# Designing a nanobody against SH3 domain-binding glutamic acid-rich-like protein 3

Target sequence: MRKGTARSDNIQPVSTPKLFAVSDLRKTPKKVKSQQAEVMRILESKSIKYELIDISVGGAVRDEMRSKSGNPTAIPPQIFNEDQYCGNYDMFSEAVEADTVEQFLKIA

Starting nanobody: QVQLQESGGGLVQAGGSLRLSCAASGSSSRILTMGWYRQAPGKQREFVAISSDDGPRYAGSVKGRFTISRDNAKNTVYLQMNSLEPEDTAVYYCNVLIGLISYWGQGTQVTVSA

The predicted pose of the binder on its target:
Amino acid sequence: MRKGTARSDNIQPVSTPKLFAVSDLRKTPKKVKSQQAEVMRILESKSIKYELIDISVGGAVRDEMRSKSGNPTAIPPQIFNEDQYCGNYDMFSEAVEADTVEQFLKIA
Amino acid sequence: QVQLQESGGGLVQAGGSLRLSCAASGSSSRILTMGWYRQAPGKQREFVAISSDDGPRYAGSVKGRFTISRDNAKNTVYLQMNSLEPEDTAVYYCNVLIGLISYWGQGTQVTVSA
Repeated sequence: MRKGTARSDNIQPVSTPKLFAVSDLRKTPKKVKSQQAEVMRILESKSIKYELIDISVGGAVRDEMRSKSGNPTAIPPQIFNEDQYCGNYDMFSEAVEADTVEQFLKIA
Repeated sequence: QVQLQESGGGLVQAGGSLRLSCAASGSSSRILTMGWYRQAPGKQREFVAISSDDGPRYAGSVKGRFTISRDNAKNTVYLQMNSLEPEDTAVYYCNVLIGLISYWGQGTQVTVSA
């Protein structure tokens, strides 16, 4: 730490948004595949770092995703920042059109 | 505050074995998954193995050589690495998912000499 600098000491670490998705595409519905891919493409085109969480690794992960989204039948992709729900594909798409993706992801 | 303590890395000759450990502490919340990723110099971090309520899963490149196991009483995950090859050389990172929050260890170096 540099003494007396307000900049680095006052800047909170930016959390990394998490994309809940299915990595085993063989059993994944076509709509889910295309929506997941589109989210990834857009995040990468904007140079936004994200963490991919594969919900197919276990039922507990899927159930937690559904619980925290407030939708017991939620399907991927689902986007969170830490444990805060950002939204599903439709909400992400609306943020893209409004040029508010960073606000939607809670990183701005 | 959640903390991850990794251990077990080091230098080993090709064909050898190492066992990595990662102990999670400081959480009263359910640990949903515990796993291992690795990153070689100049490469992206890649998946190695993960333990969940549905059992273990492995990357294709390590299947049959590596075994992940978990001691829930100690909140500790282990990675037994057998038949090590030079391409296994990397920094190995423990990863745990508690609720929907992902925690990463600081990494432990594994070096496999020819």

The target is SH3 domain-binding glutamic acid-rich-like protein 3 from Clupeocephala, possibly just one domain of it. Its site combines a mostly helical stretch from Ser56 to Lys68, the strand residues Lys18, Phe20, Glu51, Ile53 and Phe80, and a loop carrying Glu82 and Asp83.

All structures and binding effects here are computed, not measured. Numbering runs sequentially along each chain and follows no antibody scheme. Each candidate is built from and compared with the parent, the best design so far.

## Candidate 1

Problem: The binder's Leu100, in CDR3, rests against target Phe20, Glu64, Met65, Lys68 and Phe80. Does valine in place of Leu100 reduce affinity?

Solution: No, predicted affinity increases, and this candidate becomes the parent. Valine keeps target Phe20, Lys68 and Phe80, gives up Glu64 and Met65, and adds Asp83. Binder Ile50 also gains contact with target Val57. A shorter hydrophobic side chain may fit better beside the aromatic rings.

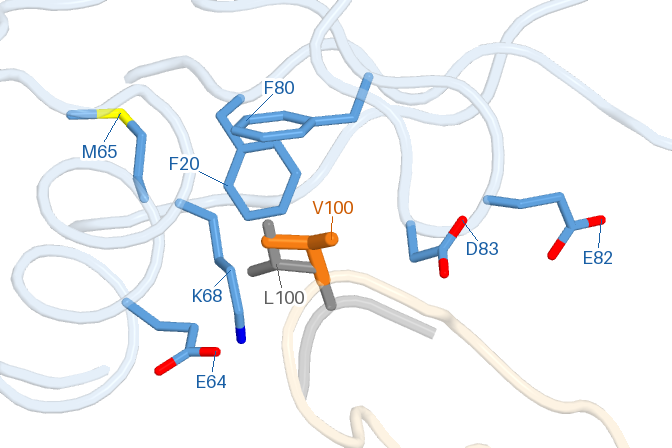
Valine (orange) in place of Leu100 (gray), with target residues in blue, including Phe20, Lys68, Phe80 and Asp83. Dashes in these pictures mark polar contacts in a single prediction; the text follows the consensus of the predictions, so the two can differ.

## Candidate 2

Problem: Leu97 in CDR3 touches target Ile53 and Val61. What's the likely effect of isoleucine in place of Leu97?

Solution: Likely a large loss in binding. Isoleucine keeps Ile53 but loses Val61, although binder Leu32 and Val100 gain contacts with target Ala60 and Glu64, respectively. Branching nearer the backbone may prevent it from spanning the hydrophobic pair.

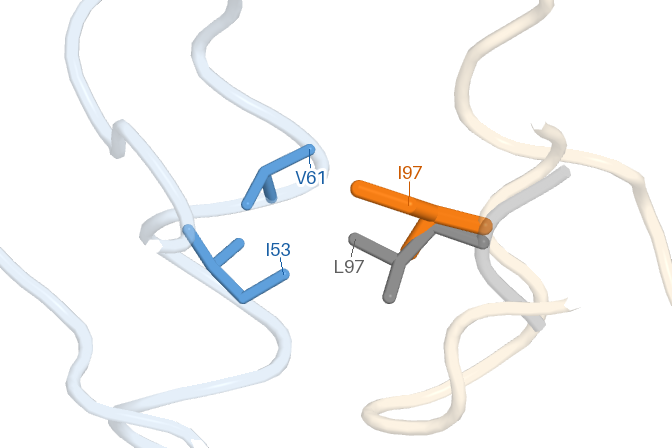
Isoleucine in place of Leu97, beside target Ile53 and Val61.

## Candidate 3

Problem: Asn95 in CDR3 only grazes target Glu51. With threonine in place of Asn95, does the binder become less sticky?

Solution: Yes, it is predicted to be far less sticky. Threonine makes no lasting target contact, and the binder shifts. Its Leu32 leaves target Val61, and its Asp53 loses a hydrogen bond to target Ala60. Asn95 may help hold the binding loops in position.

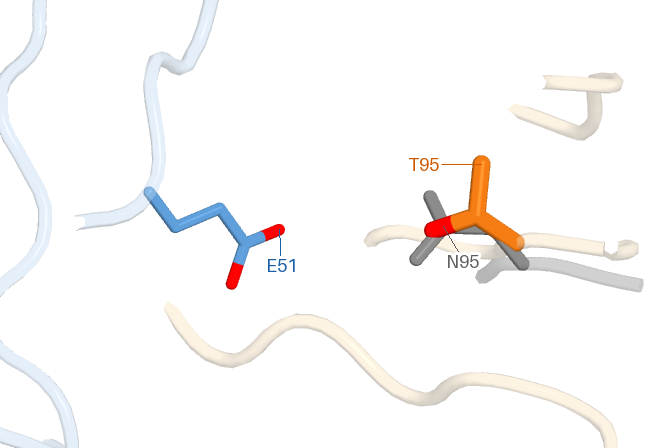
Threonine in place of Asn95, near target Glu51.

## Candidate 4

Problem: Leu32 in CDR1 contacts target Val61 and Glu64, while Asp54 in CDR2 lies against target Gly58. True or false: with aspartate in place of Leu32 and glutamate in place of Asp54, the candidate binds less well than the parent.

Solution: True, predicted binding is much weaker, and no reliable bound arrangement emerges. A negative charge near Val61 and Glu64 is plausibly unfavorable, but the substitutions' effects cannot be separated.

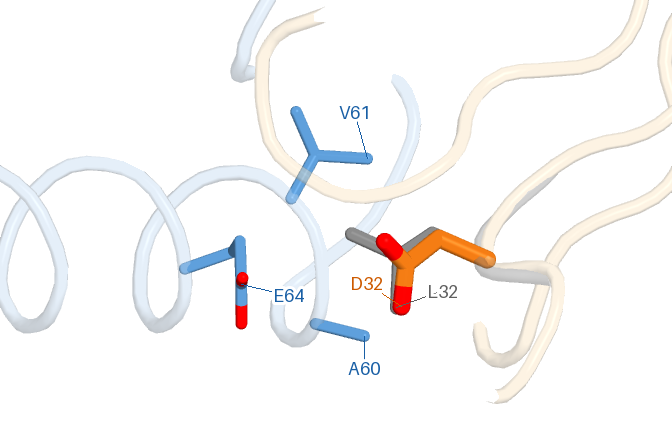
Aspartate in place of Leu32, overlaid on the parent's pose near target Ala60, Val61 and Glu64.

## Candidate 5

Problem: Asp53 in CDR2 touches target Ala60 and hydrogen-bonds to its backbone. Does tyrosine in place of Asp53 reduce affinity?

Solution: Yes, predicted affinity falls sharply, and the binder's placement becomes uncertain. A bulky ring probably cannot reproduce the short aspartate's approach to the helix backbone.

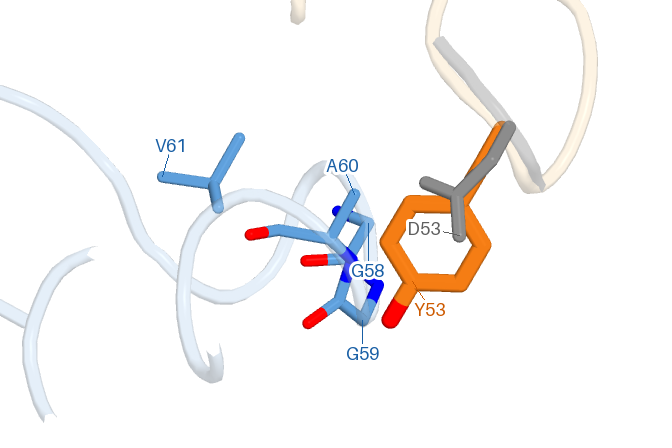
Tyrosine in place of Asp53, overlaid on the parent's pose beside target Gly58 through Val61.

## Candidate 6

Problem: Gly99 in CDR3 lightly brushes target Glu64 and Lys68. What's the likely effect of leucine in place of Gly99?

Solution: A large loss in binding is predicted, even though binder Leu99 and Val100 both now press against Glu64. A bulky hydrophobic group may suit these charged surroundings poorly, or it may strain the loop.

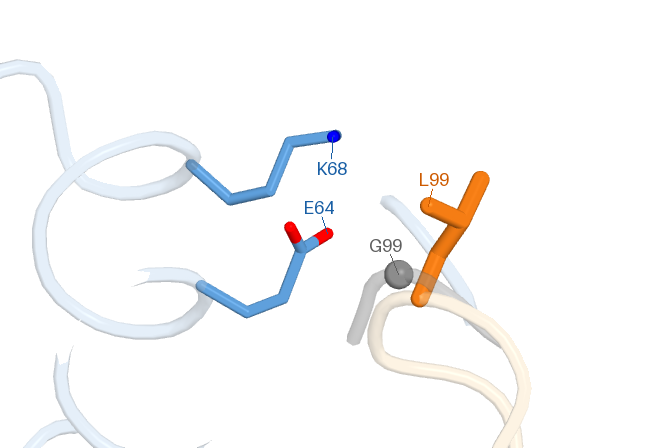
Leucine in place of Gly99, near target Glu64 and Lys68.

## Candidate 7

Problem: Ile50 in CDR2 leans on target Val57. With leucine in place of Ile50, does the binder become less sticky?

Solution: Yes, it is expected to be less sticky. Leucine still reaches Val57, but binder Arg57 loses a hydrogen bond to target Ser56. Isoleucine's particular shape may give the better local fit.

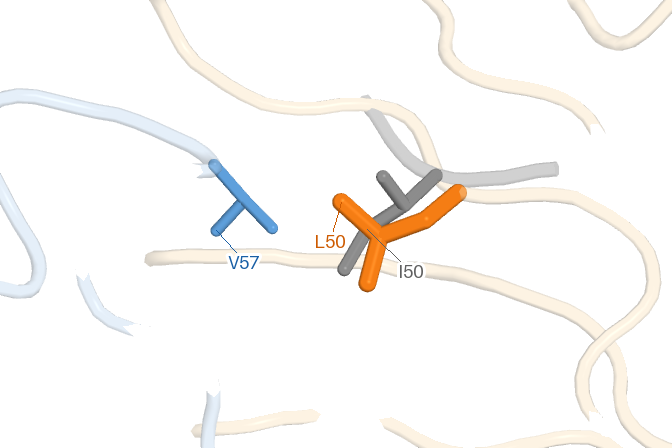
Leucine in place of Ile50, beside target Val57.

## Candidate 8

Problem: Leu32 in CDR1 sits against target Val61 and Glu64. True or false: with asparagine in place of Leu32, the candidate no longer binds as well as the parent.

Solution: True, it is predicted to bind far less well, with no dependable position on the target. Asparagine is similar in size but polar, which suggests that covering Val61 calls for a hydrophobic side chain.

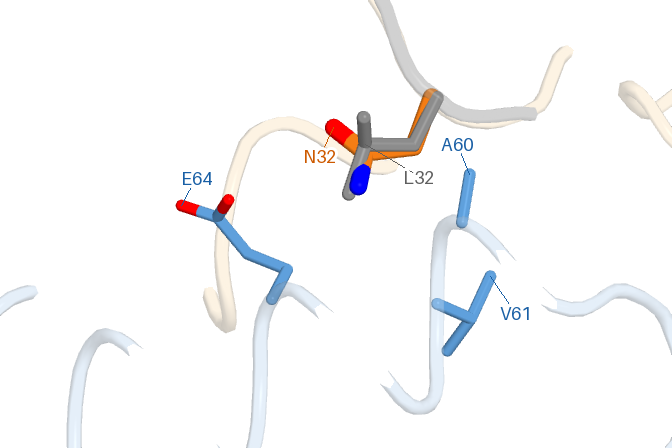
Asparagine in place of Leu32, overlaid on the parent's pose near target Ala60, Val61 and Glu64.

## Candidate 9

Problem: Ser52 in CDR2 touches target Val57 and hydrogen-bonds to its backbone. Val100 in CDR3 meets target Phe20, Lys68, Phe80 and Asp83. Do valine in place of Ser52 and methionine in place of Val100 reduce affinity?

Solution: Yes, computed affinity drops steeply, and the contacts cannot be assigned reliably. Valine lacks serine's hydrogen-bonding hydroxyl, and methionine may be too long for position 100. Either or both could be responsible.

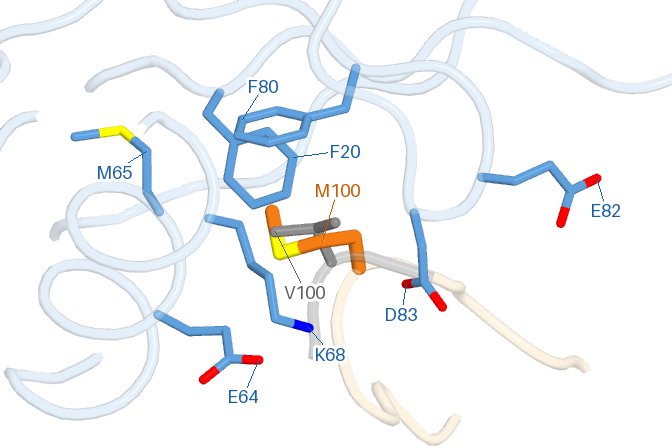
Methionine in place of Val100, with target residues including Phe20, Lys68, Phe80 and Asp83.

## Candidate 10

Problem: Asp54 in CDR2 rests on target Gly58. What's the likely effect of leucine in place of Asp54?

Solution: Likely a large loss in binding. Leucine touches target Val57 as well as Gly58, but the binder moves. The parent's fit may depend on a short, polar side chain here.

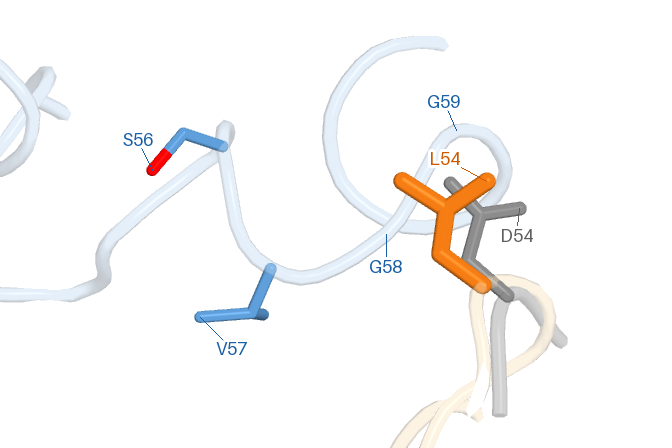
Leucine in place of binder Asp54, beside target Ser56 through Gly59.

## Candidate 11

Problem: Arg57 in CDR2 forms a salt bridge with the target's Asp54, hydrogen-bonds to its Ser56 and touches its Val57. Val100 in CDR3 contacts target Phe20, Lys68, Phe80 and Asp83. With lysine in place of Arg57 and leucine in place of Val100, does the binder become less sticky?

Solution: Yes, it is modelled as less sticky. Lysine keeps only Val57, leucine trades Asp83 for target Glu64, and binder Trp104 loses contact with target Glu51. Candidate 1 already favors valine over leucine, so lysine's own effect is unclear.

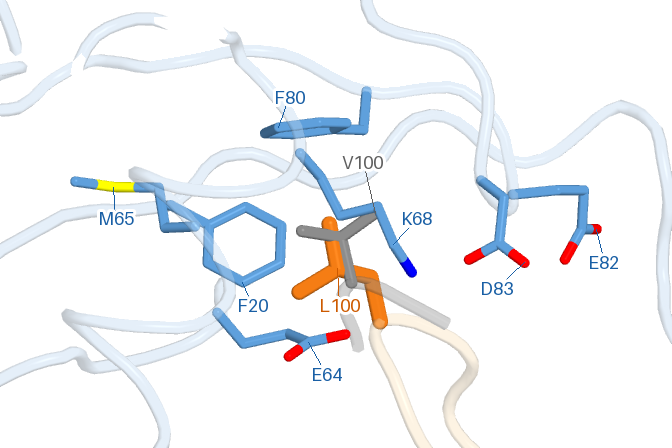
Leucine in place of Val100, with target residues including Phe20, Glu64, Lys68 and Phe80.

## Candidate 12

Problem: Ser52 in CDR2 nestles against target Val57, hydrogen-bonded to its backbone. True or false: with histidine in place of Ser52, the candidate binds less well than the parent.

Solution: True, computed binding is far weaker, and no convincing complex emerges. Together with candidate 9, this suggests that a small hydroxyl-bearing side chain suits this close approach to the backbone.

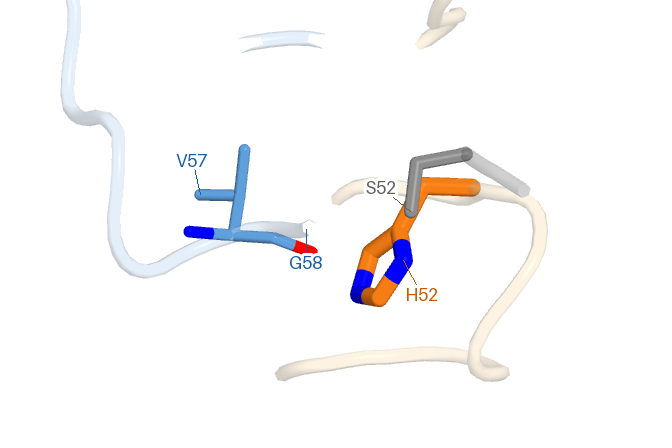
Histidine in place of Ser52, near target Val57 and Gly58.

## Candidate 13

Problem: Gly99 in CDR3 makes only glancing contact with target Glu64 and Lys68. Does asparagine in place of Gly99 reduce affinity?

Solution: Yes, predicted affinity decreases greatly. Asparagine merely skims the same residues, so the contacts do not explain the loss.

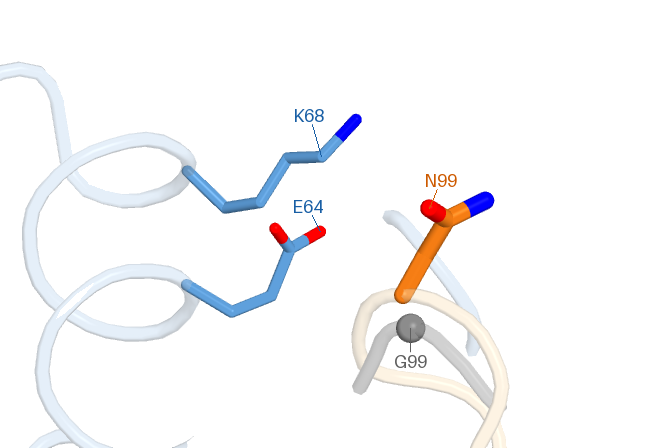
Asparagine in place of Gly99, near target Glu64 and Lys68.

## Candidate 14

Problem: Ile50 in CDR2 contacts target Val57. What's the likely effect of glycine in place of Ile50?

Solution: Likely a loss in binding. Glycine has no consistent target contact, and binder Arg57 again loses a hydrogen bond to target Ser56. Since leucine also falls short, both hydrophobic bulk and shape probably matter here.

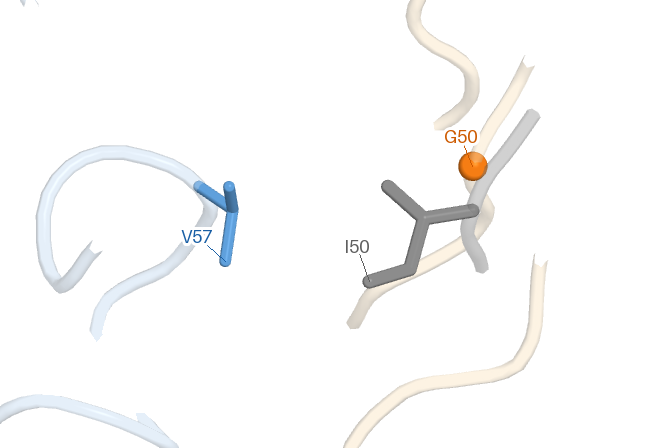
Glycine in place of Ile50, near target Val57.

## Candidate 15

Problem: In CDR3, Leu97 touches target Ile53 and Val61, while Ser102 touches target Lys18 and hydrogen-bonds to target Glu51. With tyrosine in place of Leu97 and asparagine in place of Ser102, does the binder become less sticky?

Solution: Yes, it is predicted to be much less sticky and cannot be placed with confidence. Both side chains grow and may crowd the interface, but neither can be singled out.

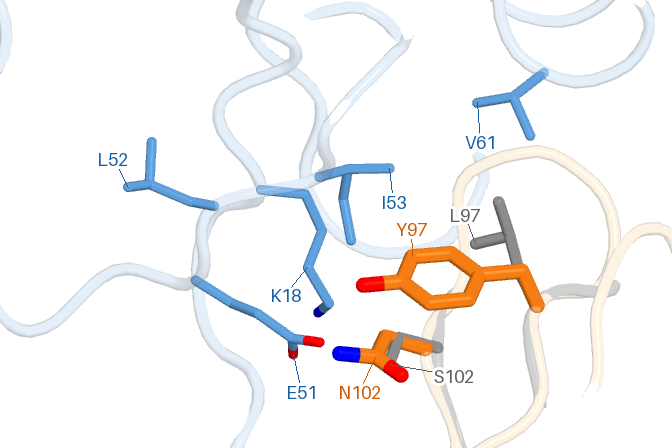
Tyrosine in place of Leu97 and asparagine in place of Ser102, overlaid on the parent's pose near target Lys18, Glu51, Ile53 and Val61.

## Candidate 16

Problem: In CDR3, Gly99 scarcely reaches target Glu64 and Lys68, while Ile101 lies against target Glu82 and Asp83. True or false: with serine in place of Gly99 and leucine in place of Ile101, the candidate binds less well than the parent.

Solution: False; it is predicted to bind better, and both substitutions are kept. Serine touches and hydrogen-bonds to Glu64, while leucine retains Glu82 and Asp83. Binder Val100 gains a backbone hydrogen bond to target Lys18. Binder Arg57 loses a hydrogen bond to target Ser56, so that bond appears dispensable. Serine may be small enough to fit where leucine and asparagine fare poorly, though the gain cannot be credited to either substitution alone.

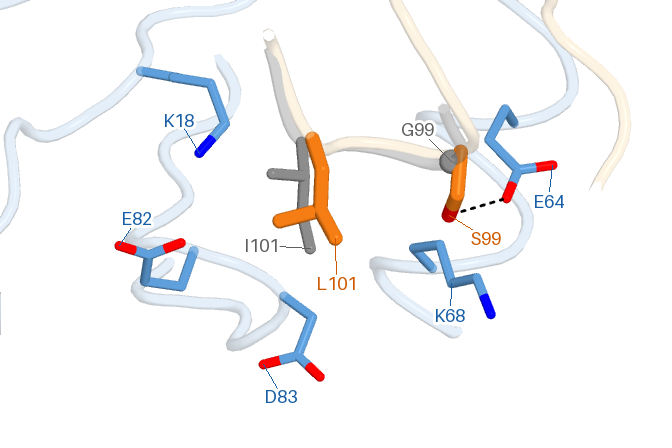
Serine in place of Gly99 and leucine in place of Ile101, with target Lys18, Glu64, Lys68, Glu82 and Asp83.

## The final design

Candidate 16 is the best overall, with serine in place of Gly99, valine in place of Leu100 and leucine in place of Ile101. It is predicted to bind far better than the starting nanobody, with moderate confidence in the modelled interface.

Final sequence: QVQLQESGGGLVQAGGSLRLSCAASGSSSRILTMGWYRQAPGKQREFVAISSDDGPRYAGSVKGRFTISRDNAKNTVYLQMNSLEPEDTAVYYCNVLISVLSYWGQGTQVTVSA

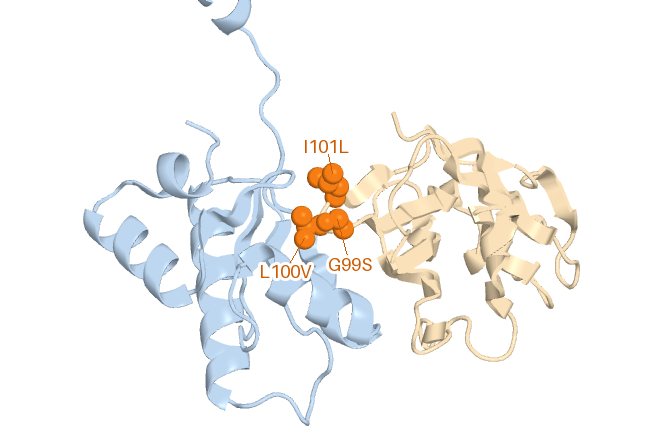
The whole final complex, with the target pale blue, the binder pale orange and the side chains that differ from the start as orange spheres.

## What this target wants from a binder

The predictions favor closely fitted hydrophobic side chains: binder Leu32 on target Val61, Ile50 on target Val57, Leu97 across target Ile53 and Val61, and the compact Val100 against target Phe20 and Phe80.

They also favor short polar residues in CDR2, where Ser52, Asp53 and Asp54 hydrogen-bond to the target backbone at Val57, Ala60 and Gly59, respectively. The longer binder Arg57 bonds to the backbone of target Ser56. Binder Ser102 and framework Trp104 hydrogen-bond to target Glu51, and binder Ser99 and Leu101 are favored as a pair, facing the target's acidic Glu64, Glu82 and Asp83.

On the binder, the predictions argue against polar residues at position 32, bulkier ones at 52 through 54, and leucine or asparagine at 99. Even modest substitutions deserve caution: exchanging leucine and isoleucine at 50 or 97, or putting threonine in place of Asn95, weakens predicted binding.